# Fitting a minibinder to a charged surface of helices and loops

How do you grip a surface that is already comfortable in water? Our site is rich in arginine, lysine and acidic residues, spread over helices and loops with some hydrophobic side chains among them. Every polar group a binder buries gives up water and needs something in return.

The target is mitochondrial succinate dehydrogenase assembly factor 2 from Schizosaccharomyces pombe: EHTKGDLKRVNRSYETRDAMLARLKYQSRKRGILETDLLLSNFAKDQIDKYPVSLLREYDQLLDEPDWDILYWCSGEREAPEKWKSSQVFKELSKYCRSQRNHTLRMPELF

We start from a 65-residue minibinder: GKKYYLFAARKDKHGRVILDYILDKNDRVLEFTSLKDAKSRLKEYVKKYGKKYEDYNDSRPIVEN

Co-folded model of the target and the binder:
């Protein structure tokens, strides 16, 4: 099981569900804006373990959006694009965000 | 059981951190069932490819499933 001679940086080919889940959990903690880190890491901890691959791919796409867009859309301060308004993952993230608006979030331990 | 993965981090043209897996020779995700083995391989990769990976946390992501 040796790696190829060159380190491969593009790795989404043949990504299993378990590997994608692990990557998305890690990426949810490594955004760069504290509020986004807290929202997404706690959402991932609570919600995505049981997602089918189709929803994990949808979450993967959502994580490509800029952090402040995600925050403003989920809080309702800006209207989300139609792509995200019809998205099941975005609907669940928005519901999660609203359910947490009166709580102080803490960065979860590694999961 | 639990599974562990190694990630390499890089930045795209917009400065966003992107994580890539360390792959085996068949372009499949390298998977470990032992945290000790994953950490040992991580140290090997850091030694071979330098501290650039540590600066971006690219050789240390450990995630349980």

All the complexes here are computed models, and the binding outcomes are predictions drawn from them, not measurements. Each variant is built on the best design so far, which we call the reference. Mutations always belong to the binder.

## The binder's strands and loops

We begin with Y5N, A8E, L19T and N65S, and this variant is predicted to bind as poorly as the start. It makes the first two strands more polar and shortens the last side chain. Neither design has a dependable placement on the target, so we have no contacts to interpret.

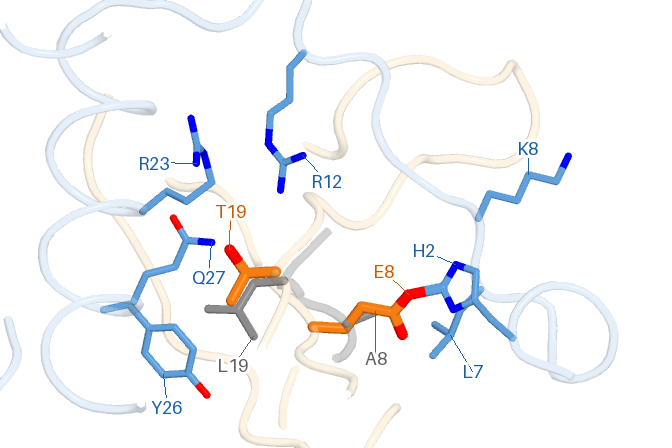
L19T and A8E near target R12, R23, Y26 and Q27, with old side chains gray, new ones orange and target residues blue. Here and below, any dashes link polar atoms that lie close in one sampled model; only those that persist from model to model count as bonds in the text.

With R28Y, predicted affinity stays just as low. A binder loop trades a positive charge for an aromatic ring, and the binding geometry remains uncertain.

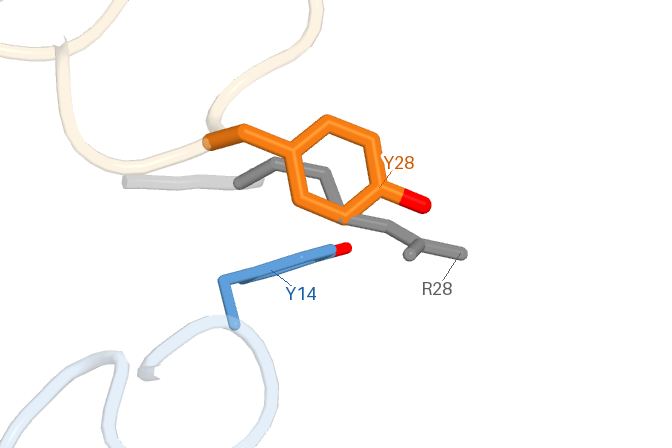
R28Y with target Y14.

Next, Y21F, D27G, R28E and P61V: modelled binding holds at the same poor level. We remove a hydroxyl, rearrange loop charges and replace a proline in the third strand, without obtaining a credible complex.

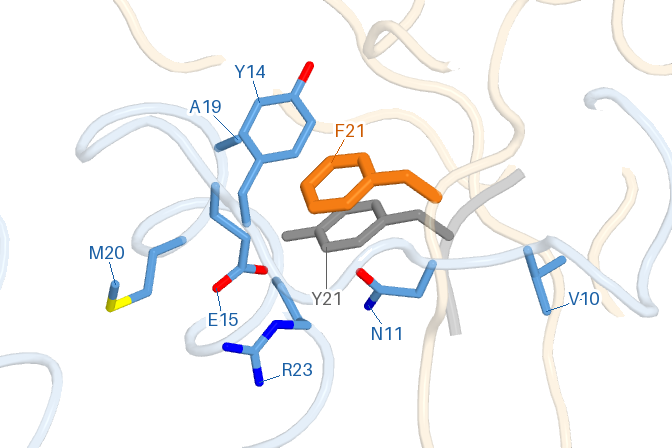
Y21F with target Y14, E15, A19 and R23.

F7Q, L23Q, Y53D and P61S are expected to leave the binder equally weak. All four make it more polar, but the model is too uncertain to say what they face.

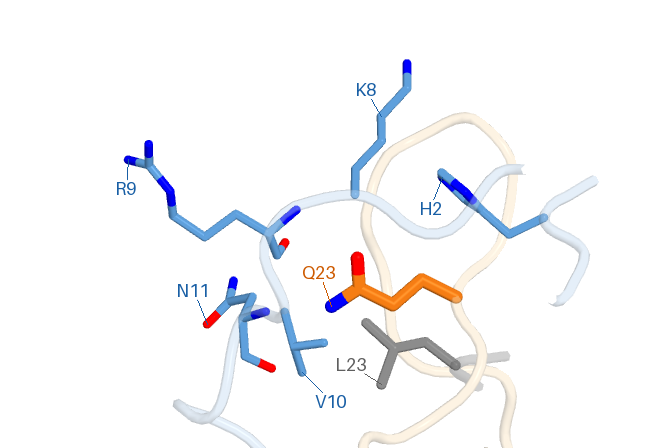
L23Q with target K8, R9, V10 and N11.

The N65K variant is predicted to bind about as loosely as the reference. An extra positive charge at the binder's tip does not settle its position.

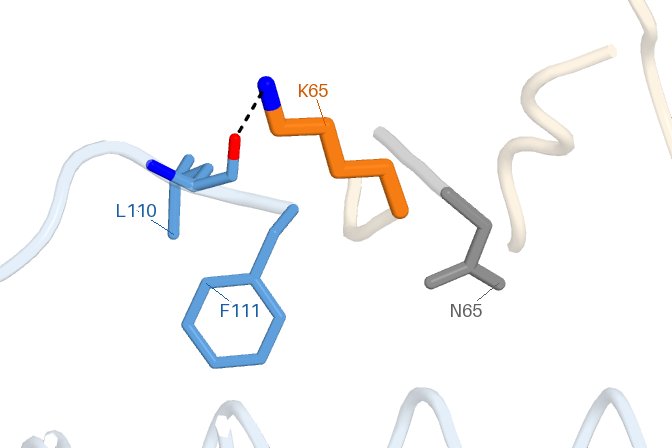
N65K near target L110 and F111, with the old binder laid onto the new pose.

We evaluate L23H, and computed binding is again equally poor. Histidine replaces a hydrophobic side chain in the second strand, with no trustworthy contacts on either side of the comparison. The start is still our reference.

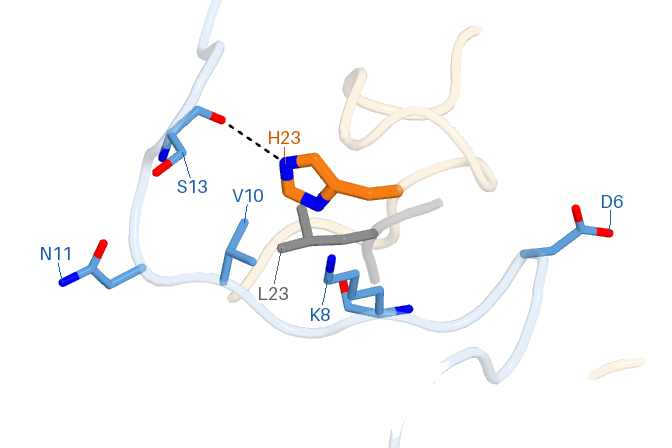
L23H with target D6, K8, V10 and N11.

## The third strand and the binder's helix

With E64Q, predicted affinity rises slightly. Glutamine keeps roughly the shape of this third-strand glutamate while removing its charge. The placement is still unreliable, so contacts cannot explain the small gain, but we carry E64Q forward.

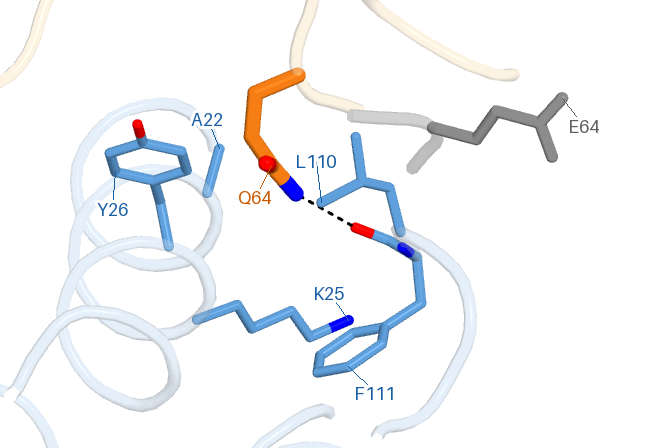
E64Q near target A22, K25 and Y26, with the old binder laid onto the new pose.

Now R41Y, E44K, P61I and Q64E: modelled binding deteriorates. Two mutations alter charges on the helix, one removes the strand proline, and one undoes the previous step. Restoring the acid may contribute, though without a reliable complex we cannot separate the causes. We keep the reference.

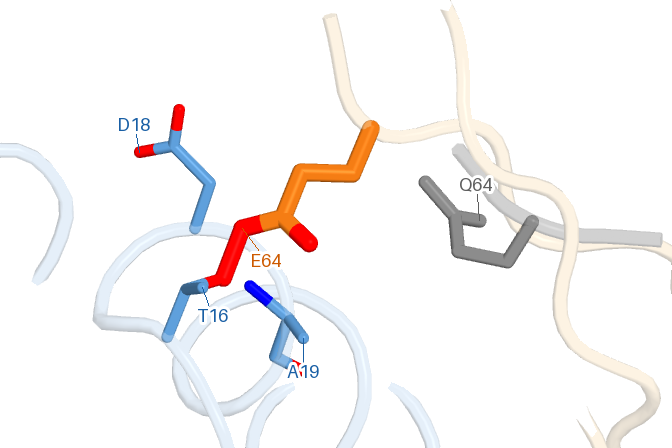
Q64E near target T16, D18 and A19, with the old binder laid onto the new pose.

## The face of the sheet

Y5F, V17T, Y21N and P61I are predicted to make the binder far more potent. We now have a complex defined well enough to read. Binder F5, on the first strand, rests against target D18, A19 and A22. Small alanines leave room for a ring on a helix surface, and phenylalanine may suit this patch because it has no hydroxyl to bury.

On the second strand, binder T17 lies against target K30, and their backbones share a hydrogen bond. Binder N21 hydrogen-bonds to target R12 and E15, as befits an amide that can both accept and donate. Binder I61 has no persistent target contact. It might regularize the third strand, although earlier variants that replace this proline show no gain. No single mutation can take the credit, and all four enter the reference.

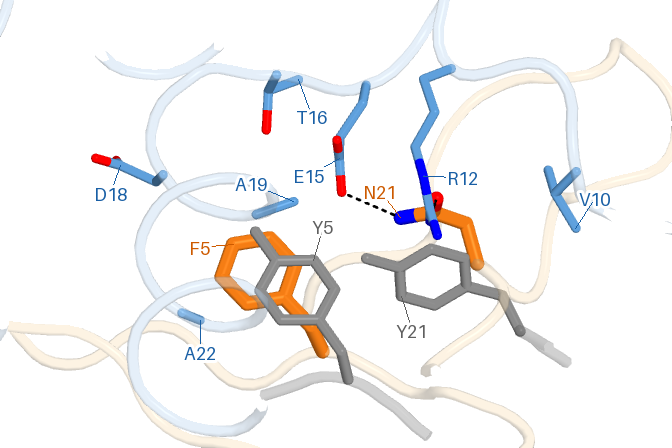
Y21N and Y5F with target R12, E15, D18, A19 and A22.

## Along the target's N-terminal loop

The variant with D27E, Y45W, Y56I and R60Y is predicted to bind more tightly than the reference. Binder D27 already touches target Y14, and the longer glutamate adds a hydrogen bond. On the binder's helix, W45 reaches target L7, where Y45 has no lasting contact. Binder D20 also comes against that leucine.

There are trades, too. Binder I56 only grazes target L7 and R9, whereas Y56 rests on L7. Binder Y60 keeps the arginine's packing against target Y26 but loses its hydrogen bond. Perhaps the broad tryptophan ring and the new bond outweigh these losses. The four mutations go forward together.

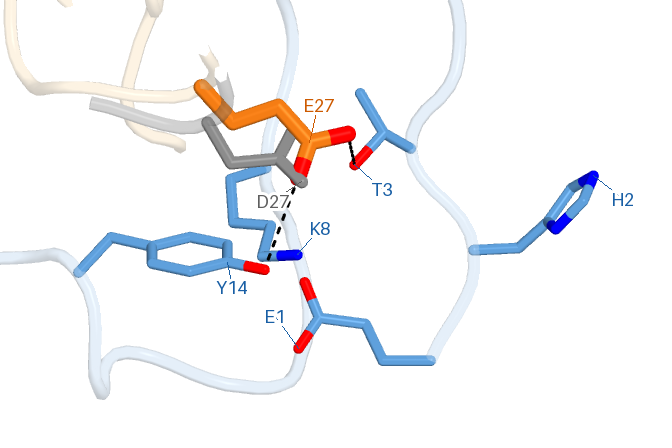
D27E with target H2, T3, K8 and Y14.

We evaluate E27L, Y49H, D55E and I62L, and this variant is predicted to bind more weakly. Binder L27 cannot make the hydrogen bond to target Y14, and H49 loses the tyrosine's faint contact with target G5 and D6. Binder E55 keeps its charge but loses the salt bridge to target R9, suggesting that length matters. Binder L62 retains target Y26 but lets go of A22.

The whole binder shifts. Its K13 gains a salt bridge to target D6, while its R16 loses one to target D67. The damage could have several sources, and we keep none of these mutations.

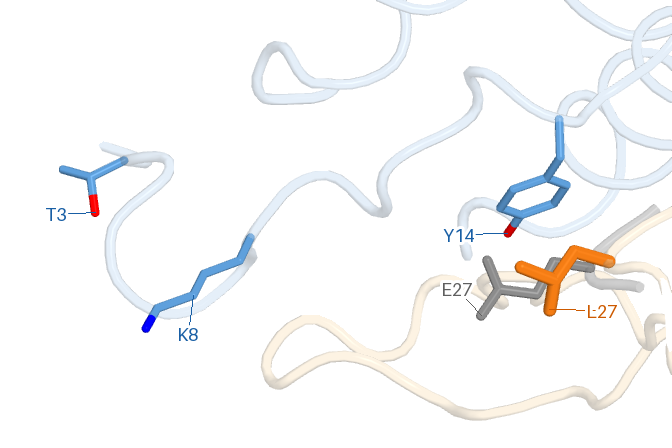
E27L with target T3, K8 and Y14.

## The second strand and its neighbours

With T17V, N21S, W45Y and I62V, affinity is expected to fall. Binder V17 preserves both the packing and the backbone bond with target K30, but S21 merely brushes target R12 and E15, the asparagine's hydrogen-bond partners. The smaller binder Y45 loses target L7, and V62 loses target A22 and Y26.

As the binder moves, it picks up contacts at the target's N-terminus, but its Y53 also leaves target L7. Lost hydrophobic packing is a plausible cause. The reference stands.

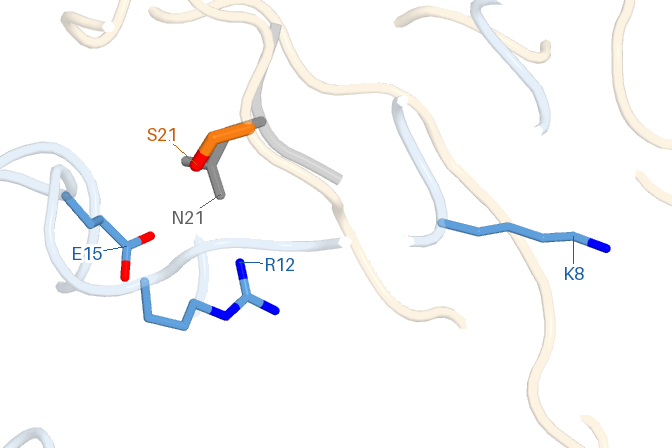
N21S with target K8, R12 and E15.

Now L19N alone: predicted binding deteriorates sharply. Binder L19 nestles against target R23, Y26 and Q27, while its backbone hydrogen-bonds to target R12 and Q27. Asparagine keeps only the Y26 contact. The binder repositions, gaining first-strand contacts, and its R16 parts from target R31 and L63.

Leucine and asparagine are similar in size, so polarity is the likely problem. An aromatic ring and the carbon stems of polar side chains can form a greasy seat that repays an amide poorly for leaving water. We keep the leucine.

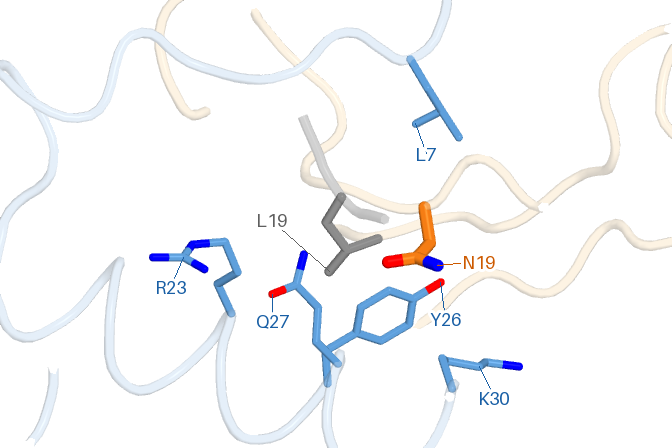
L19N with target R23, Y26, Q27 and K30.

N21S alone is predicted to leave the binder about as potent as the reference. The hydrogen bonds to target R12 and E15 disappear, and serine settles against target Y14. In the shifted complex, binder D20 and Y53 leave target L7, binder R10 meets it, and binder L23 pairs its backbone with target H2.

These new contacts may compensate. The result also suggests that the earlier loss in the variant containing N21S depends on its companion mutations. We retain N21.

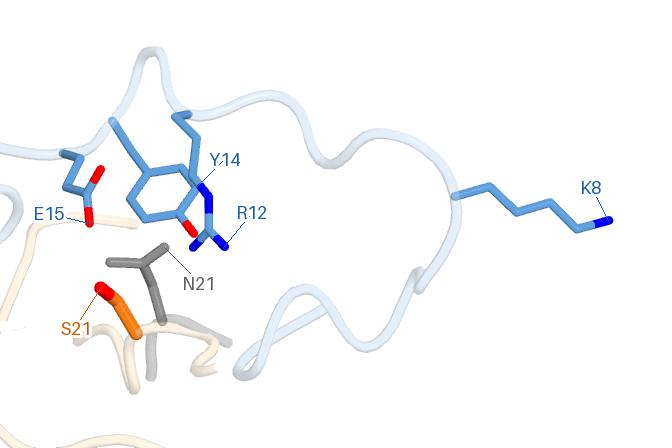
N21S with target K8, R12, Y14 and E15.

## The whole interface

Our best design carries Y5F, V17T, Y21N, D27E, Y45W, Y56I, R60Y, P61I and E64Q. It is predicted to bind far better than the start, with a confidently modelled interface.

Here is its sequence: GKKYFLFAARKDKHGRTILDNILDKNERVLEFTSLKDAKSRLKEWVKKYGKKYEDINDSYIIVQN

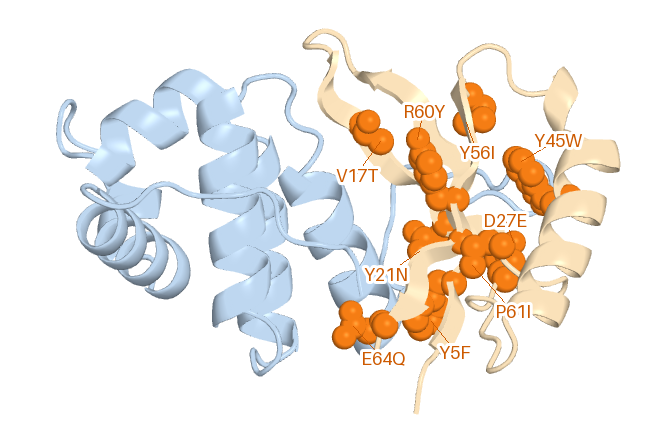
The final complex, with the target pale blue, the binder pale orange and side chains that differ from the start as orange spheres.

So what does this target want? Most clearly, the predictions favor leucine at binder position 19, against target R23, Y26 and Q27, on a strand that also offers backbone hydrogen bonds. Evidence from grouped mutations supports hydrophobic packing around it: binder F5, Y60 and I62 on the target helix, and a large ring at binder position 45 on target L7.

Among polar contacts, the favored model pairs binder E27 with target Y14, binder D20 and D55 with target R9, and binder K3 and R16 with target D18 and D67, respectively. Binder position 21 accepts either asparagine or serine.

The predictions argue against a polar amide at binder position 19 and, more tentatively, against shrinking positions 45 and 62 or replacing the acids at 27 and 55. They favor a well-filled hydrophobic centre, surrounded by polar side chains of the length needed to meet their partners.